# Reading a minibinder's interface, swap by swap

Our target is an HTH DNA binding domain-containing protein from Halobacteria, where HTH stands for helix-turn-helix. The site that concerns us lies toward its C-terminal end, where helices and loops present hydrophobic side chains alongside a cluster of glutamates.

Here is the target: MSVVGDFTVSAPTFGLAESLEAAPSLTVELDRLVAHSRKWIMPFLWVSGPESKFDQFDAAVASDPSVQRFDVTDRFPDSRLYKMTWNLEVARTVDTVLDHEGVILEATGQGEKWQLKVRFADRERLAEFHSHFRTNGDVVLEQLFSPTEPHGGAFNLTTKQRDALVAAYEGGYYEAPREATATELADDFGLSQQAFSERLHRGTSKLIENTLLTG

And here is the starting minibinder: SAKRMYAITKEFLIKNMQAARAYKFKGVSKEQYRENLRRIFEEYSKLEPSLTEEKAGEVTYAVEILFLN

A model of the two together, with the target as the first chain:
Amino acid sequence: MSVVGDFTVSAPTFGLAESLEAAPSLTVELDRLVAHSRKWIMPFLWVSGPESKFDQFDAAVASDPSVQRFDVTDRFPDSRLYKMTWNLEVARTVDTVLDHEGVILEATGQGEKWQLKVRFADRERLAEFHSHFRTNGDVVLEQLFSPTEPHGGAFNLTTKQRDALVAAYEGGYYEAPREATATELADDFGLSQQAFSERLHRGTSKLIENTLLTG
Amino acid sequence: SAKRMYAITKEFLIKNMQAARAYKFKGVSKEQYRENLRRIFEEYSKLEPSLTEEKAGEVTYAVEILFLN
Repeated sequence: MSVVGDFTVSAPTFGLAESLEAAPSLTVELDRLVAHSRKWIMPFLWVSGPESKFDQFDAAVASDPSVQRFDVTDRFPDSRLYKMTWNLEVARTVDTVLDHEGVILEATGQGEKWQLKVRFADRERLAEFHSHFRTNGDVVLEQLFSPTEPHGGAFNLTTKQRDALVAAYEGGYYEAPREATATELADDFGLSQQAFSERLHRGTSKLIENTLLTG
Repeated sequence: SAKRMYAITKEFLIKNMQAARAYKFKGVSKEQYRENLRRIFEEYSKLEPSLTEEKAGEVTYAVEILFLN
């Protein structure tokens, strides 16, 4: 069963430490985290607060060692959407989350700290992640949750579609050579092979529509 | 064509799933997993120029959310 941890993380170990310090009245919220390479990640970030502070923030971002480049994609009177490229060799907490197969669900930064919500596959991976930081206090586990409801809404998937995709994935249906057949997997679901295959097809189409085909 | 683009993007998704599964279940190191993702992106971006780094990263994120956690 997956687990979710709420963490307080020091900004120097996560990202934008100098930028947040320069403009402590601004709040930075993760809109979307795009992981692509072992060396960098591309967060989209909403920055909100007094308009008079954005010039100081931008100047600090331009010299921030965690940031390779940034662009402002949307502007409003008291908020802006930034597209950034972060260096994972500097953003050590993000790198360590990825090392332990964690997924950052939410991140909010202000002043000297980030508040993170991170999912791990199990408690052991969360504990291993946390152990990297326990002795220096840079990452504090505030709260631990287990899911009480199915996450059937992610990427517009039904719970049945998500469960079918996960079962096919783990069973090796998508491997070459294939390690499980649709017939074998369908039996576990109490479905005909055709009904199971249709469920996989619809789930796959939703993933493609909600990742690669969105403009 | 839209049919060809869909087929290429489906193959790209499946390759990302295979790389993640090798990392999760077959002892592939984190460094090798990240290298495999980079190679997959380079290969498929040549086949489909509209496959940007941003879109590829959205696929990787989806695979990790759904299948690794």

Nothing here is measured in an experiment: the structures and the effects on binding are all computational predictions.

The binder has three helices, of which the first and third face the target. We compare each variant with the reference, meaning the best design so far, and a swap is carried forward only when its variant becomes the new reference.

## Helix 2 and the contact face of helix 1

Let's begin with K30→I. The binder's K30 sits in helix 2 and makes no lasting contact with the target. If this swap goes ahead, the reference is predicted to be by far the better binder. The variant cannot be placed reliably on the target, so contacts don't explain the loss. Perhaps a greasy, β-branched isoleucine suits this helical position less well than lysine does.

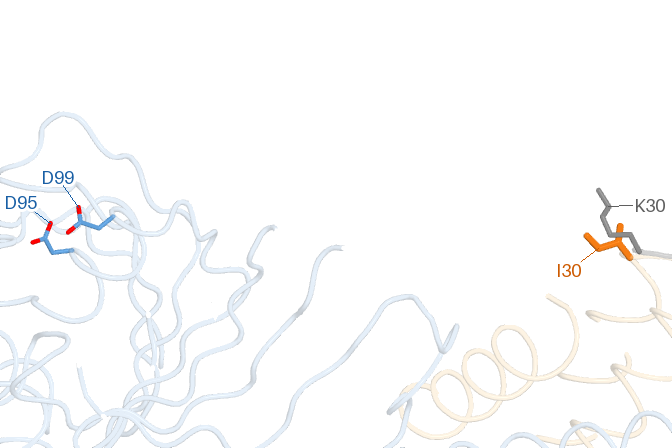
The K30→I site, with the old side chain in gray, the new one in orange, and target residues D95 and D99 in blue. Dashes in these pictures mark polar contacts in a single prediction; some don't hold up in repeat predictions, and the text doesn't count them.

Next is L13→V in helix 1, where the leucine rests against the target's L207. The modelled interaction loses strength against the reference, and no dependable bound arrangement emerges. Valine is still hydrophobic, but it is shorter and less comfortable in a helix, so it may fall short of L207.

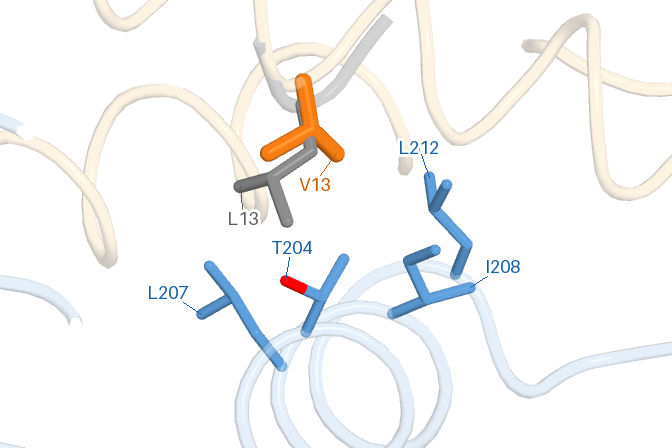
The L13→V site with target residues T204, L207, I208 and L212.

Farther along helix 1, K24→R replaces a lysine that forms a salt bridge with the target's E170. The prediction classes this swap as affinity-neutral. Arginine makes the same bridge, which suggests that either long, positive side chain will serve. We keep the lysine.

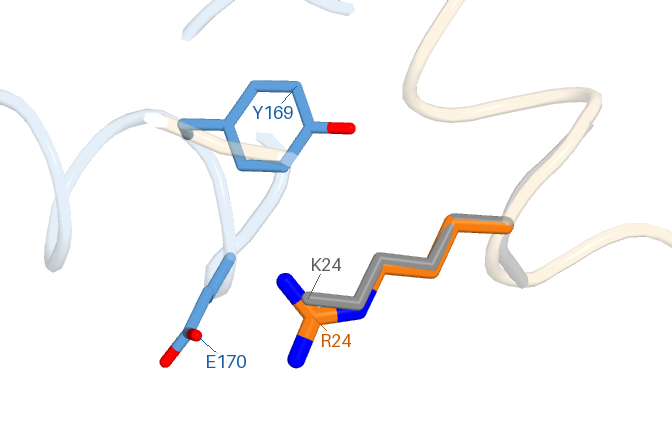
K24→R beside target residues Y169 and E170, with the old binder overlaid on the new pose.

Back in helix 2, L37→F changes a leucine that has no regular partner on the target. Modelled in the complex, this variant seems no different as a binder. Phenylalanine finds no partner either. Elsewhere, the binder's M5 comes against the target's L212, while its K55 and V59 let go of that residue. Those changes may offset each other, and the reference stands.

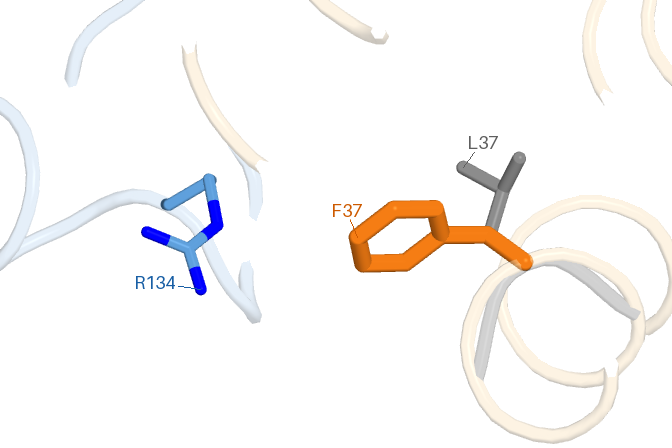
L37→F with target residue R134, the old binder overlaid on the new pose.

Now take two swaps together, F41→L in helix 2 and E54→P in helix 3. Neither original residue consistently touches the target. If we introduce both, we can expect much looser binding. No trustworthy complex comes out of the prediction. Proline could disrupt helix 3, and the smaller leucine could weaken the binder's own packing, but we cannot assign the loss to either alone.

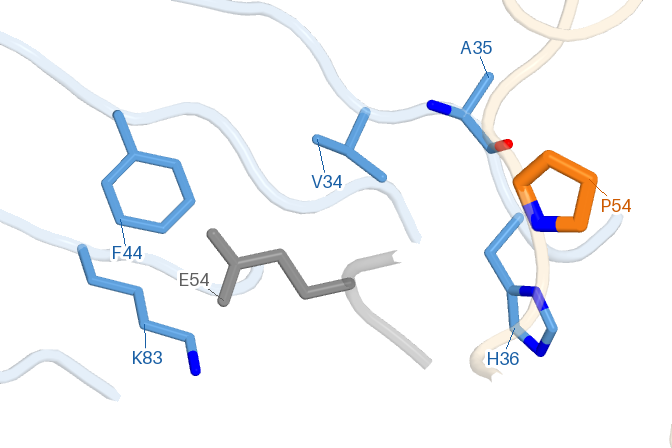
E54→P with target residues V34, A35, H36, F44 and K83, the variant overlaid on the earlier design's pose.

We return to the binder's L37, which does not engage the target in the reference. When it comes to L37→M, predicted binding stays about where it was. Methionine just grazes the target's R134. Leucine, phenylalanine and methionine all fare alike, so this position seems tolerant of sizeable hydrophobic side chains. Leucine stays.

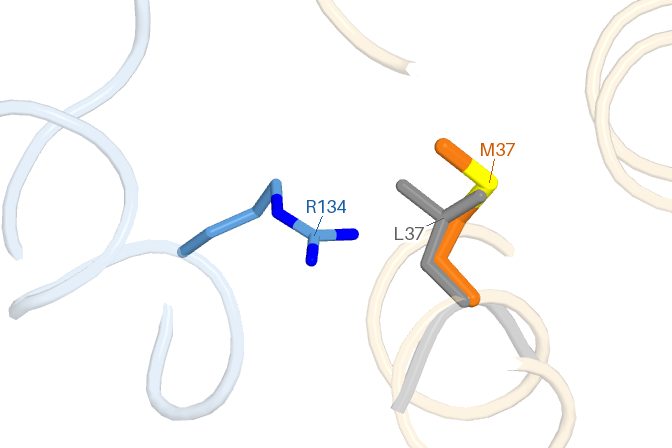
L37→M with target residue R134, the old binder overlaid on the new pose.

Consider R21→E in helix 1. The arginine lies against the target's Y169 and E175 and forms a salt bridge with E179. It also hydrogen-bonds to the backbone of the target's Y169 and E170, while its own backbone bonds to Y169. If this swap goes ahead, the reference is expected to remain much the better binder. The variant has no reliable placement on the target. A likely reason is that we have put a negative charge among glutamates and removed arginine's hydrogen-bond donors.

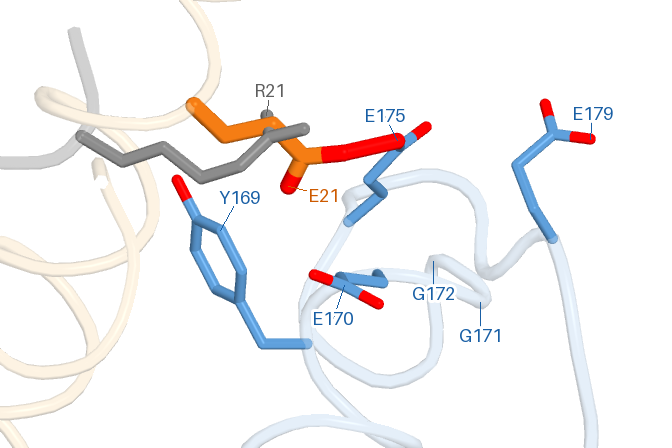
The R21→E site with target residues Y169, E170, G171, G172, E175 and E179.

## Helix 3 and the tail

E53→G removes a helix 3 side chain that has no persistent contact with the target. The computed interaction roughly keeps the strength of the reference. The binder shifts its position, and glycine makes no lasting contact either. Glycine often destabilizes helices, but any such cost seems small here. We retain E53.

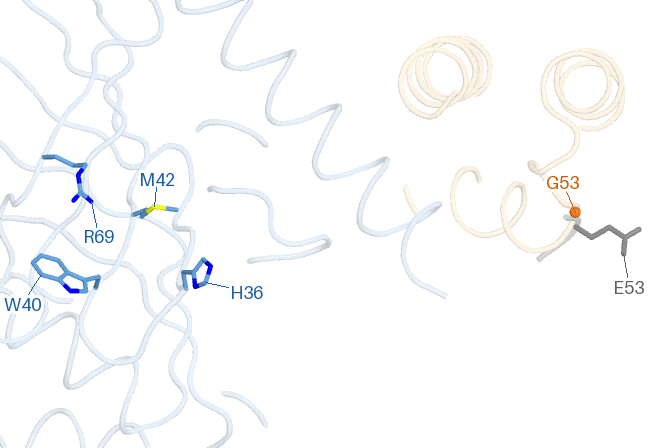
The E53→G site with target residues H36, W40, M42 and R69.

In the same helix, E58→N replaces a glutamate that leans on the target's T211. This swap is classed as affinity-enhancing in the prediction. The binder shifts, and asparagine keeps the contact with T211 while adding a hydrogen bond to its backbone. Unlike a charged glutamate, an amide can donate a hydrogen bond as well as accept one, and the shorter side chain may suit the spacing. This variant becomes our reference.

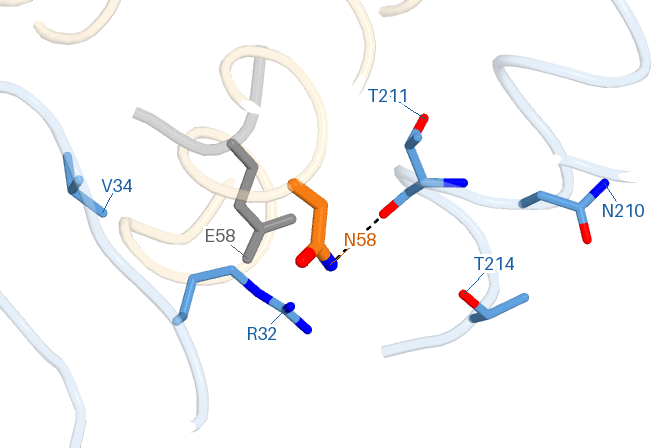
The E58→N site with target residues R32, V34, N210, T211 and T214.

With N58 in place, we try L68→N in the binder's tail, where leucine only brushes the target's Y169. Modelled with the target, the variant appears to be a stronger binder. Asparagine now hydrogen-bonds to Y169, plausibly turning a marginal hydrophobic contact into a useful polar one. The binder also resettles: its R21 gains a salt bridge to the target's E175, and its Y61 meets the target's L141, so the benefit may be spread out. The reference now carries both N58 and N68.

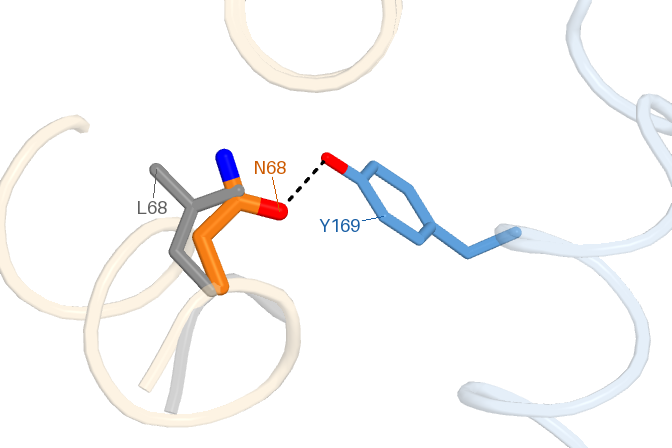
L68→N beside target residue Y169, with the old binder overlaid on the new pose.

## Helix 1, from the acidic loop to the leucine patch

Q18→Y changes a helix 1 glutamine that hydrogen-bonds to the backbone of the target's Y174. If we introduce it, what we see in the prediction is far looser binding. Tyrosine lies against the target's E175, the backbone bond is gone, and the binder moves. New links from binder K26 to target E175 and from binder K55 to the target's L212 backbone apparently fail to compensate. The bulky ring probably cannot put a polar group where glutamine does, so we keep Q18.

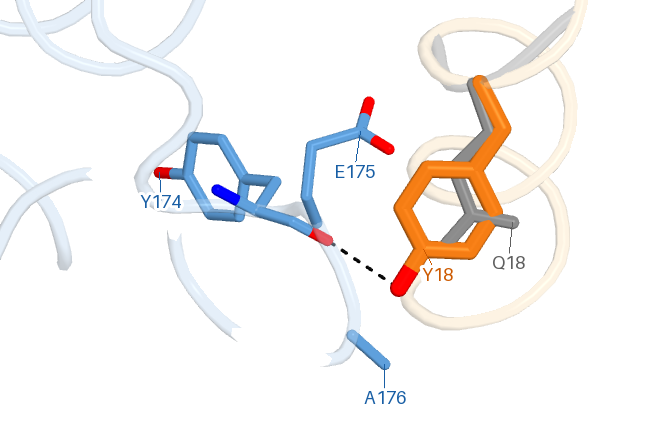
Q18→Y with target residues Y174, E175 and A176, the old binder overlaid on the new pose.

In this reference, the binder's R21 pairs with both E175 and E179 of the target, on top of its bonds to Y169 and E170. Now, when it comes to R21→Q, predicted binding gets much worse. Glutamine preserves the contacts with Y169, and it touches and hydrogen-bonds to E175, but it loses the salt bridges and the bond to E170's backbone. The binder shifts, and its K26 switches from the target's E179 to E175. Polarity alone seems a poor substitute for arginine's charge and reach.

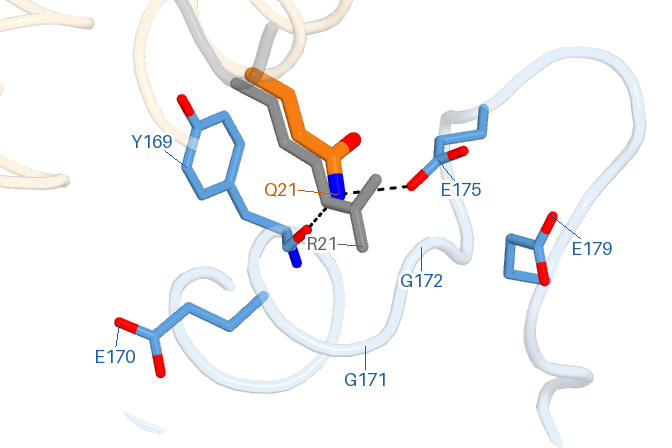
The R21→Q site with target residues Y169, E170, E175 and E179.

What about R21→V, at that same arginine between the target's Y169 and its glutamates? If it goes ahead, the reference is predicted to be the better binder by a wide margin. We get no convincing bound structure. A short hydrocarbon side chain can supply neither salt bridges nor hydrogen bonds, which probably accounts for the loss.

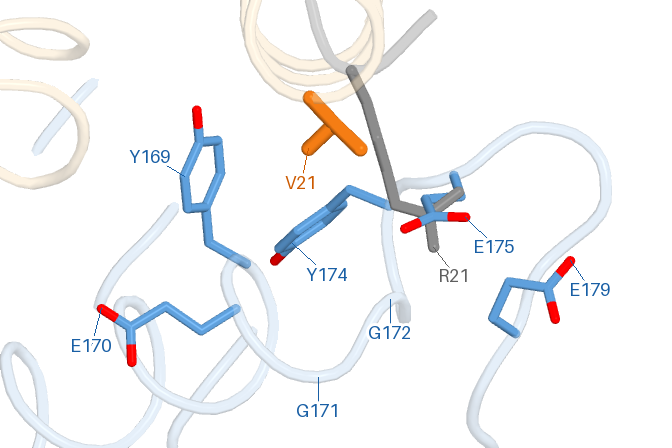
The R21→V site with target residues Y169, E170, Y174, E175 and E179.

Here is another pair, T9→Y in helix 1 and R34→K in helix 2. The threonine touches the target's L212, while the arginine has no stable contact with the target. In the modelled complex, this variant looks like a stronger binder. Tyrosine spreads across the target's I208, L212 and L213, and the binder's K34 stays out of the interface. The binder's K55 and N58 hydrogen-bond to the backbone of the target's L212 and T211, respectively, while its Y61 leaves the target's L141. A broad ring covering more hydrophobic surface is an appealing explanation, but neither swap is tested alone. Both enter the new reference.

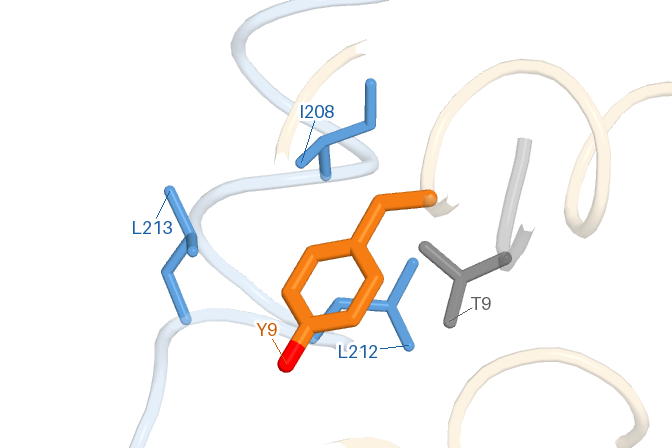
The T9→Y site with target residues I208, L212 and L213.

On this background we revisit R21→E, with the arginine still bonded to the target's Y169 and E170 and paired with E175 and E179. The predicted interaction loses a great deal of strength against the reference. This time we have a complex to inspect. Glutamate still lies against Y169 and E175, and its backbone still bonds to Y169, but the salt bridges and the bonds to the target's backbone are gone. Its negative charge sits close to E175, where repulsion is likely. The binder's A20 and F25 gain contact with the target's Y169, and its K26 pairs with the target's E175, seemingly without making up the difference. R21 stays.

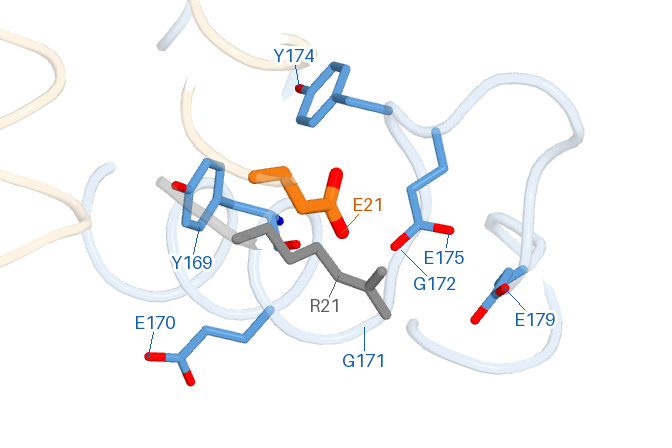
The R21→E site with target residues Y169, E170, Y174, E175 and E179.

## What the target wants

The best design in this ranked series carries T9→Y, R34→K, E58→N and L68→N. It is predicted to bind far better than the start, and its interface is modelled with confidence.

Here is its sequence: SAKRMYAIYKEFLIKNMQAARAYKFKGVSKEQYKENLRRIFEEYSKLEPSLTEEKAGNVTYAVEILFNN

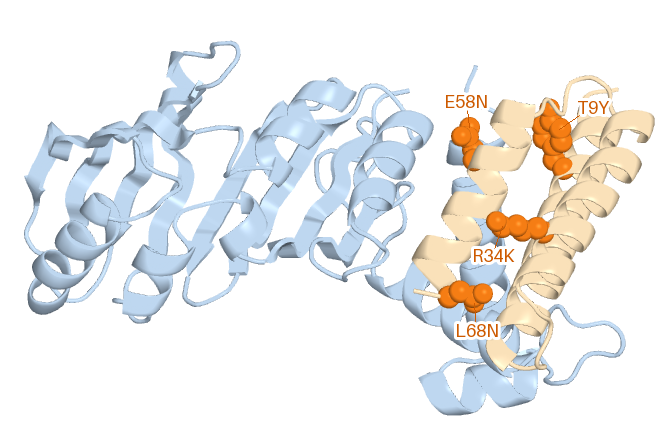
The whole final complex, with the target in pale blue, the binder in pale orange, and side chains that differ from the start as orange spheres.

At the target's acidic cluster, the predictions favor positive charge. The clearest case is arginine at binder position 21, where glutamate, glutamine and valine all fare far worse. Lysine or arginine at position 24 pairs with the target's E170, and the binder's K26 pairs with the target's E179.

On the hydrophobic surface, they favor side chains with enough reach: leucine over valine at binder position 13, and probably tyrosine at position 9, though that is tested only alongside K34. The binder's Y6, I14, M17, V59, A62, L66 and F67 also cover this surface in the model, but no variant tests them.

At polar contacts, they favor well-placed amides: the binder's Q18 and N58 for the backbone of the target's Y174 and T211, and its N68 for the target's Y169.

Away from the interface, binder positions 37 and 53 tolerate the swaps tried, with no predicted gain. Even there we need care, because the predictions disfavor isoleucine at position 30 and the pairing of leucine at 41 with proline at 54, possibly because the contacts depend on a well-folded helical bundle.